The target was an ABM domain-containing protein from Rhodopseudomonas: METDQARAIHLKLRCRGPDGQDLIDYLREAAPFYQELPGVTIRLLRNVERPGEFVEIVEYATREAFDADQIRIAEDQQMLKLLGRWRALLTDPPVVEHYEDISTSIG

The starting binder was a nanobody (VHH): QVQLVESGGGLVQAGDSLRLSCAASGLTSRIFEMGWFRQAPGREREFVASIYVSSGNAYGTDSVKGRFAISRDNAKNTMYLQMNSLKPEDTAVYYCAATAKDEDGNYEAYWGQGTQVTVSS

Co-folded model of the target and the binder:
């Protein structure tokens, strides 16, 4: 309870096409589905110098939300379809970084 | 670190089959996903297929569905791409790729050197 730590996953993505519009269009459709799982929020950052490169950020309000999403990623049939479409937008495997949110440590 | 070595490419006729292999070595226990990308001359590199190590879930791009199958032998740390009903448009350099946790704890992409597949009509 008090030990539940907010988490974030950063997915560094290199997308096909000159500006990665297909990823933006994909997430417009997919992010609502992702966020149906309580405690999951999606953010998308575009690299200003290389516009086909993005950081997709998946924020988890609690460890339980993270754990539930790991199950969904592995087992949910709609999620499996979406992840296949997502992979097809990439020119490289995603680079993945895991973070815990320690913002309370700085006030 | 993870090293990836592809094999199995070559020159074939339209309608033929080929099986590509990708042998992984090094810190292979840290691999989460392996896959194939391809690049034809003058085109952007494109995703072909991938497989999660832990679940065995596989993904494939629409243009190869029904013709290509990805699989993995966990004991040998080797991934395969079975390519059936090959077409001239499948001509490309095929790259094995993996996502794995490196020695510093970051998740990074690793690439093989590529293997040429040429499909003549």
């Amino acid at each position: 309870m008090e030990t539940d730590q907010a988490r974030a996953i950063h997915l560094k993505l290199r997308c096909r096409g000159p500006d990665g519009q297909d990823l933006i269009d994909y997430l417009r459709e997919a992010a609502p589905f992702y966020q149906e799982l309580p405690g999951v929020t999606i953010r998308l950052l575009r690299n200003v110098e290389r516009p086909g490169e993005f950081v997709e950020i998946v924020e988890y309000a609690t460890r339980e939300a993270f754990d539930a999403d790991q199950i969904r990623i592995a087992e949910d049939q709609q999620m499996l379809k979406l992840l296949g479409r997502w992979r097809a937008l990439l020119t490289d495997p995603p680079v993945v970084e895991h973070y815990e949110d320690i913002s309370t440590s700085i006030g | 670190q993870v090293q990836l070595v592809e094999s199995g490419g070559g020159l074939v006729q339209a309608g033929d089959s080929l099986r590509l292999s990708c042998a992984a070595s090094g810190l292979t226990s840290r691999i989460f996903e392996m896959g194939w990308f391809r690049q034809a001359p003058g085109r952007e590199r494109e995703f072909v297929a991938s497989i999660y190590v832990s679940s065995g879930n596989a993904y494939g791009t629409d243009s190869v569905k029904g013709r290509f199958a990805i699989s993995r032998d966990n004991a040998k740390n080797t991934m395969y791409l079975q390519m059936n009903s090959l077409k001239p448009e499948d001509t490309a350099v095929y790259y094995c790729a993996a996502t794995a946790k490196d020695e510093d704890g970051n998740y990074e992409a690793y690439w093989g050197q590529g293997t040429q597949v040429t499909v003549s009509s």

The site combined a helical surface of the target (Ala74, Leu80, Leu83, Gly84, Arg87 and Ala88), a loop and strand running from Leu90 to His98, and a loop bearing Arg16 and Gly17. The binder's CDR2 faced the helical surface, while CDR3 and the framework covered the loops and strand. Residues are numbered sequentially along each chain, not by an antibody scheme. All structures and binding changes were computed by a predictive model rather than measured.

## Mutant 1: position 59

Changing the binder's tyrosine 59 to glutamine was predicted to be damaging. The CDR2 tyrosine had rested against target Leu80, Leu83, Gly84 and Arg87, whereas glutamine kept only Gly84, probably because a slim polar chain covers this largely nonpolar patch poorly. Binder Ser50 also lost its hydrogen bond to Arg87.

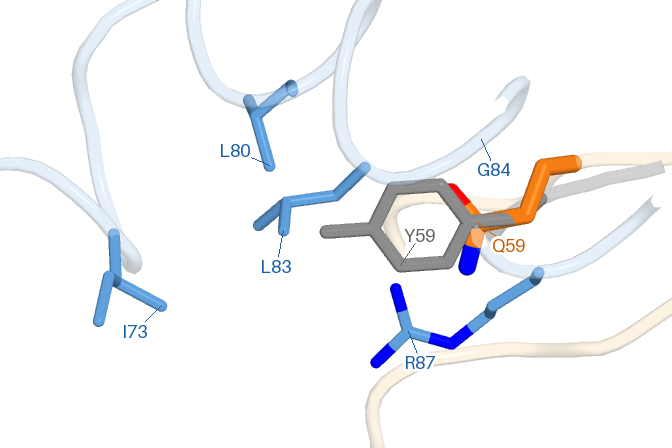
Tyrosine 59 (gray) to glutamine (orange), with target Leu80, Leu83, Gly84 and Arg87 in blue. The close-ups each come from a single predicted structure, whose polar contacts are dashed; the text counts only contacts that most of the models share.

## Mutant 2: position 33

With glutamate 33 changed to glutamine in CDR1, predicted affinity fell sharply. The glutamate had formed a salt bridge with target Arg87, and the model could not place the mutant reliably. Glutamine is similar in size but neutral, so the charge appeared to be what mattered.

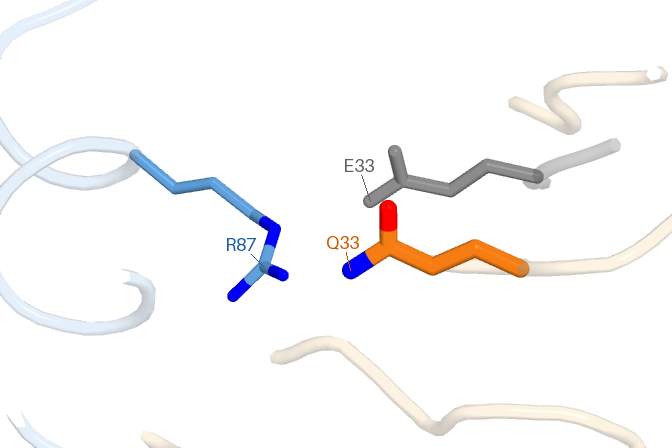
Glutamate 33 to glutamine, near target Arg87.

## Mutant 3: position 50

Serine 50 to aspartate, in CDR2, scored below the starting design. A salt bridge replaced the hydrogen bond to target Arg87, but binder Asn57 lost contact with target Leu80, and binder Tyr59 with Leu83. The new charge pair may have come at the expense of nearby packing.

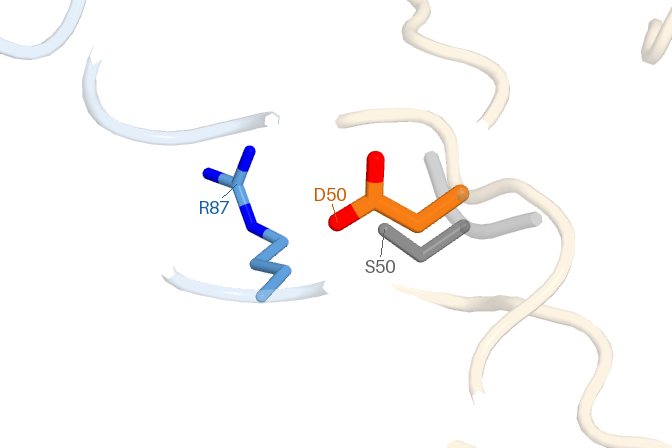
Serine 50 to aspartate, beside target Arg87.

## Mutant 4: position 107

The tyrosine 107 to leucine mutant was expected to be a stronger binder and became the current lead. This CDR3 residue kept its backbone hydrogen bond and packing with target Val96 but no longer reached His98. The ring thus seemed dispensable, although the contacts did not explain the gain.

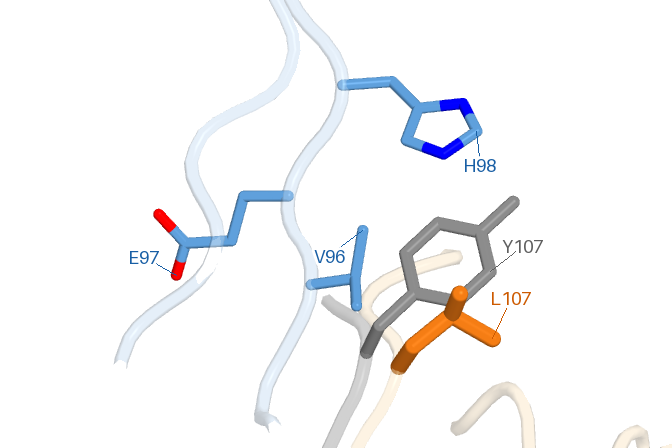
Tyrosine 107 to leucine, with target Val96, Glu97 and His98.

## Mutant 5: position 55

Serine 55 to threonine, in CDR2, raised predicted affinity and was carried forward. Serine had made no persistent contact, while threonine grazed target Ala74. Its extra methyl group may have added a little nonpolar contact at the rim of the site.

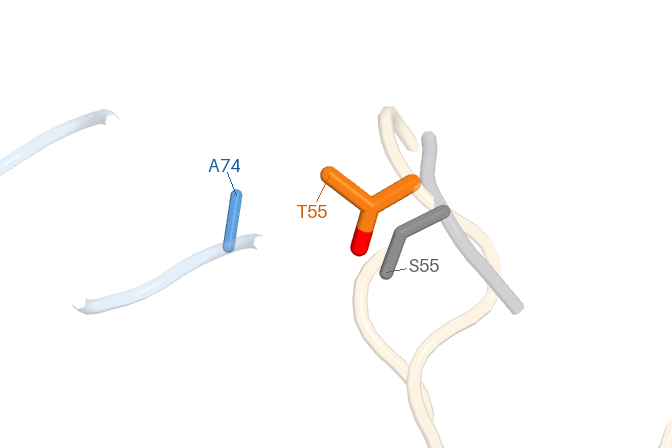
Serine 55 to threonine, near target Ala74.

## Mutant 6: position 108

Glutamate 108 to arginine, in CDR3, was predicted to be tolerated, scoring level with the current lead, and was not retained. Glutamate had only brushed target Val95, and arginine found no lasting partner. Such a peripheral position plausibly had little preference for either charge.

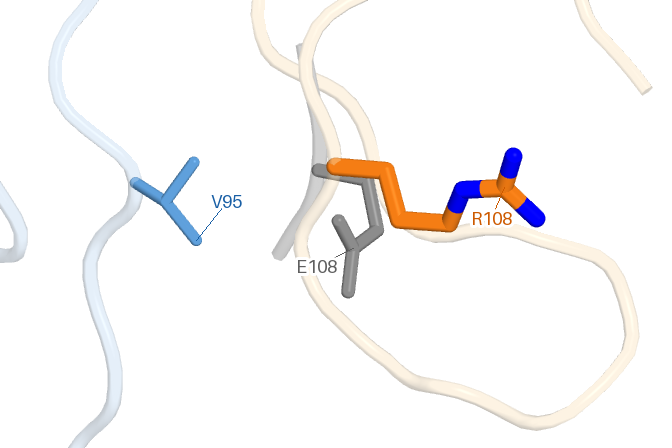
Glutamate 108 to arginine, near target Val95.

## Mutant 7: positions 50 and 59

Combining serine 50 to asparagine with tyrosine 59 to isoleucine made the nanobody less likely to bind, by the model. Asn50 lay against target Arg87 without serine's hydrogen bond. Ile59 kept target Leu80, Leu83 and Gly84 but lost Arg87. Either substitution could have loosened the hold on the arginine.

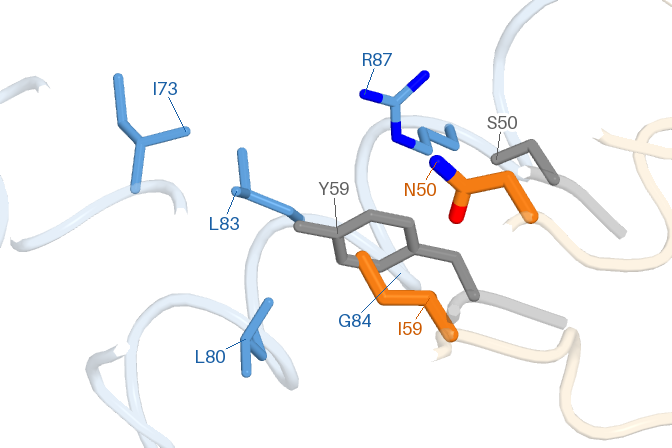
Serine 50 to asparagine and tyrosine 59 to isoleucine, with target Leu80, Leu83, Gly84 and Arg87.

## Mutant 8: position 59

Tyrosine 59 to glycine scored far below the current lead. Without a side chain, the position lost its packing against target Leu80, Leu83, Gly84 and Arg87, presumably leaving that patch uncovered.

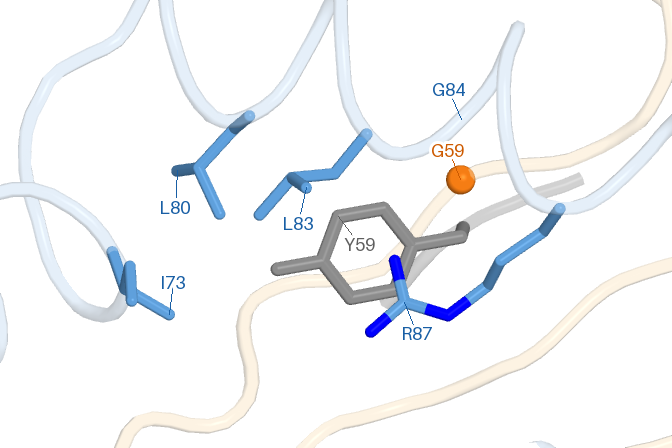
Tyrosine 59 to glycine, opposite target Leu80, Leu83, Gly84 and Arg87.

## Mutant 9: position 58

Alanine 58 to threonine, in CDR2, was predicted to be advantageous and joined the current lead. Neither residue consistently touched the target, and binder Tyr52 lost its hydrogen bond to target Arg87, so the contacts offered no explanation. An indirect effect on the shape of CDR2 was possible.

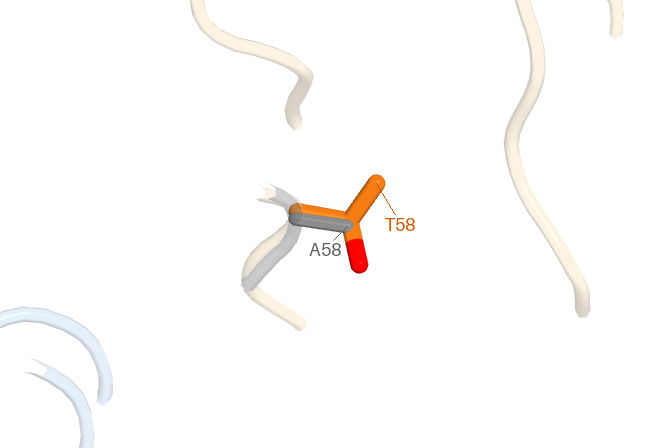
Alanine 58 to threonine, with no target residue close enough to show.

## Mutant 10: position 33

Predicted affinity fell steeply on changing glutamate 33 to arginine. No dependable model of the complex emerged. The substitution removed the salt-bridge partner of target Arg87 and introduced a like charge, although the neutral glutamine mutant suggested that losing the acid was harmful enough.

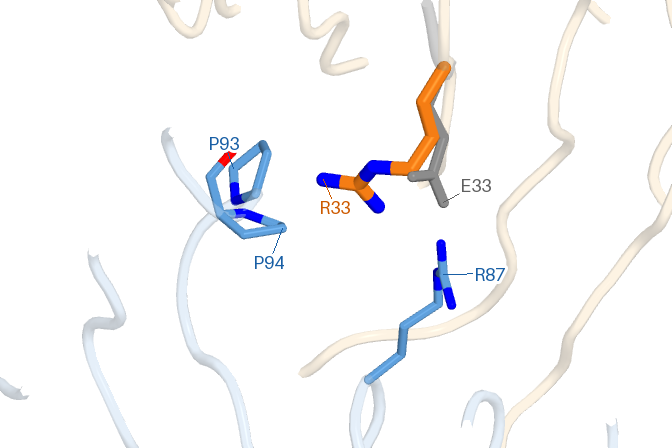
Glutamate 33 to arginine, laid onto the earlier design's pose, with target Arg87, Pro93 and Pro94.

## Mutant 11: position 59

Tyrosine 59 to glutamate was expected to give a much weaker binder. The model found no convincing binding arrangement. Although target Arg87 was nearby, a carboxylate was probably a poor replacement for a ring lying against Leu80 and Leu83.

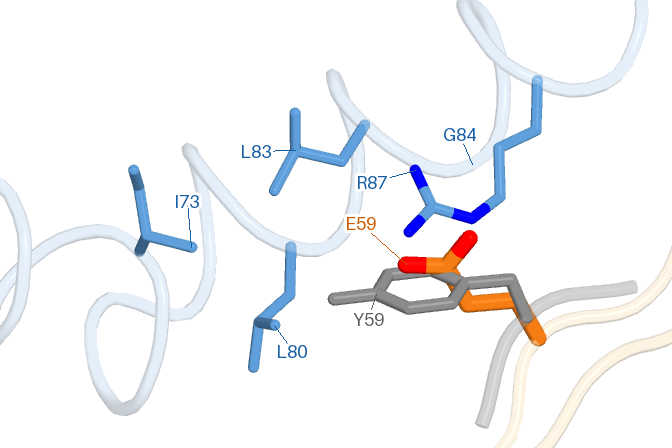
Tyrosine 59 to glutamate, with target Leu80, Leu83, Gly84 and Arg87.

## Mutant 12: positions 50 and 99

Serine 50 to glutamate together with threonine 99 to serine was predicted to be severely damaging. In the current lead, Ser50 only lightly touched target Arg87, as CDR3 Thr99 did Pro93 and Pro94. The mutant could not be positioned with confidence. Glutamate may have crowded the arginine, but the two substitutions were not separated.

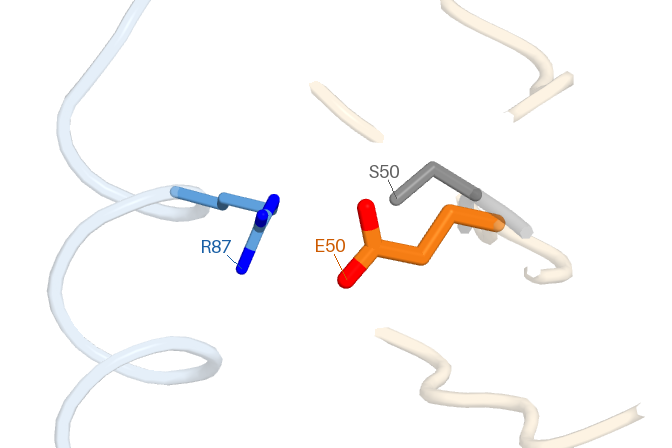
Serine 50 to glutamate, near target Arg87.

## Mutant 13: positions 57 and 59

Asparagine 57 to phenylalanine, paired with tyrosine 59 to leucine, scored below the current lead. In CDR2, Phe57 kept contact with target Leu80 and traded a hydrogen bond to the Ala74 backbone for packing. Leu59 retained target Leu83 and Gly84 but lost Leu80 and Arg87. The reduced coverage was consistent with other Tyr59 mutants, though Phe57 may also have contributed.

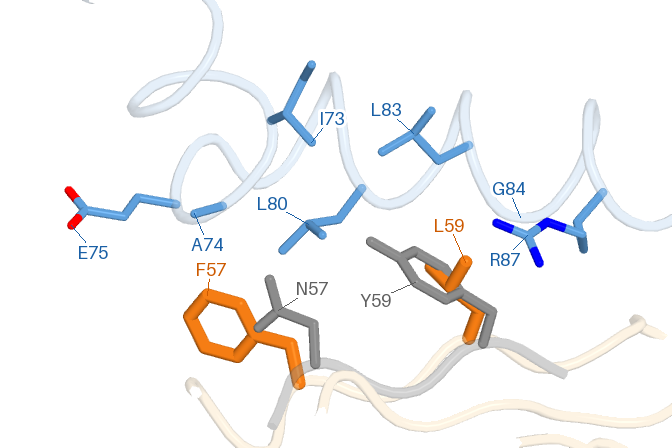
Asparagine 57 to phenylalanine and tyrosine 59 to leucine, with target Ala74, Leu80, Leu83, Gly84 and Arg87.

## Mutant 14: position 109

The alanine 109 to tryptophan mutant was far less likely to bind, by the model. The CDR3 alanine had sat against target Pro93, and tryptophan added packing and a hydrogen bond to the backbone of Pro94. These gains did not account for the outcome, but the bulky ring may have strained a close fit.

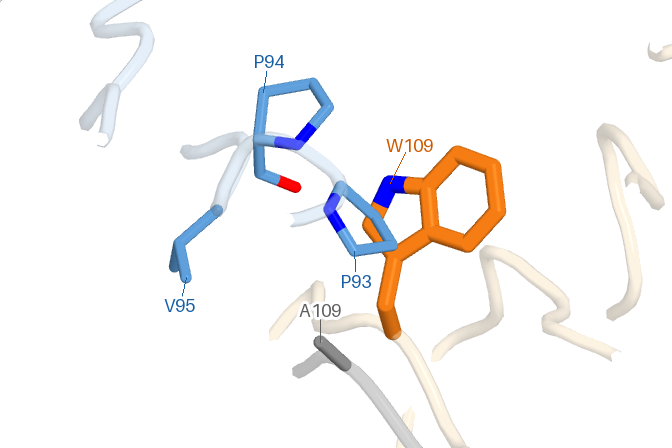
Alanine 109 to tryptophan, with target Pro93, Pro94 and Val95.

## Mutant 15: positions 52 and 57

Tyrosine 52 to leucine with asparagine 57 to isoleucine scored above the current lead, and both were kept. Leu52, like the tyrosine, only skimmed target Arg87. Ile57 gave up the hydrogen bond to the target Ala74 backbone and packed against Ala74 and Leu80, plausibly suiting their nonpolar surface. Binder Asn106 gained contacts with target Glu97 and His98, but these had also appeared in the lower-scoring first mutant. Neither substitution could be credited alone.

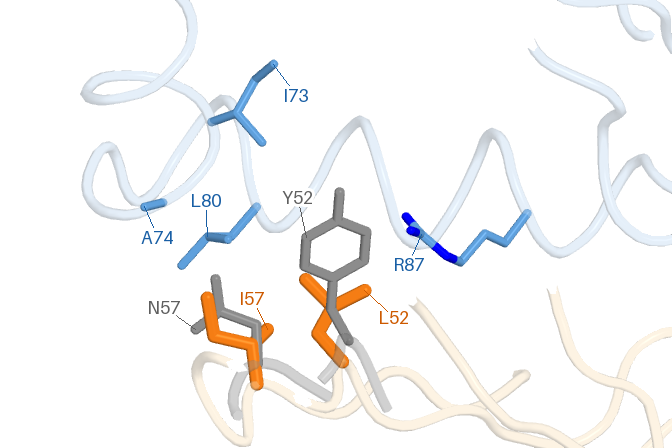
Tyrosine 52 to leucine and asparagine 57 to isoleucine, with target Ala74, Leu80 and Arg87.

## Mutant 16: position 50

Serine 50 to glycine caused a large fall in predicted affinity. The serine's faint contact with target Arg87 disappeared, and binder Tyr59 lost target Leu83. Since aspartate had cost the same Leu83 contact, serine may have helped to seat Tyr59.

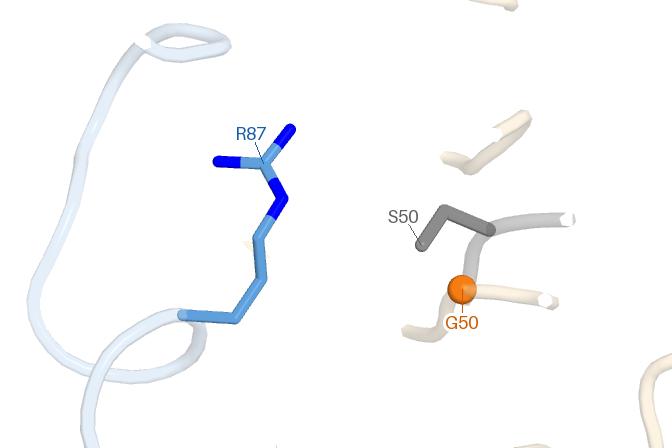
Serine 50 to glycine, near target Arg87.

## Final design and target preferences

The best design was mutant 15, which carried Leu52, Thr55, Ile57, Thr58 and Leu107. It scored far above the starting nanobody and had a confidently predicted interface.

Final sequence: QVQLVESGGGLVQAGDSLRLSCAASGLTSRIFEMGWFRQAPGREREFVASILVSTGITYGTDSVKGRFAISRDNAKNTMYLQMNSLKPEDTAVYYCAATAKDEDGNLEAYWGQGTQVTVSS

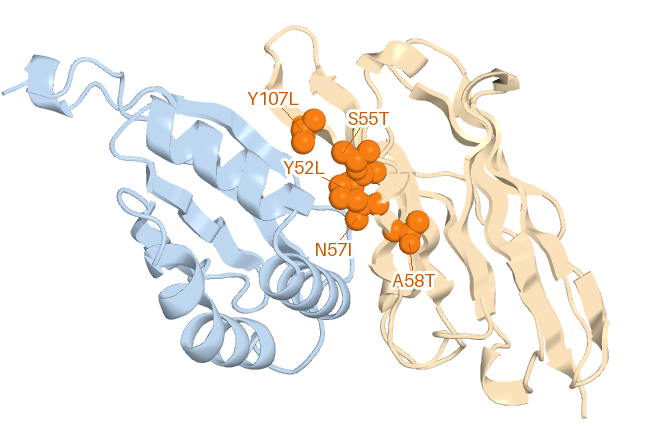
The final complex, with the target in pale blue, the binder in pale orange and the substituted side chains as orange spheres.

The predictions favored a binder built around target Arg87, with an acidic glutamate at position 33 for the salt bridge and tyrosine at 59 spanning the arginine and the Leu80–Gly84 patch. Position 50 did best with a small, polar serine. Threonine suited 55 and 58, and aliphatic residues at 52 and 57 were favored as a pair.

Along the target's loop and strand, the model preferred a small alanine at 109 against Pro93, and leucine at 107 with its backbone bonded to Val96. Position 108 accepted either charge. Binder Phe37, Glu44, Arg45, Phe47, Ala97 and Trp111 kept their contacts, including the Arg45 salt bridge to target Asp92, but were never varied.

The predictions argued against neutralizing or reversing the charge at 33, removing the ring at 59, placing an acid or glycine at 50, and adding bulk at 109, even where a new salt bridge or hydrogen bond formed.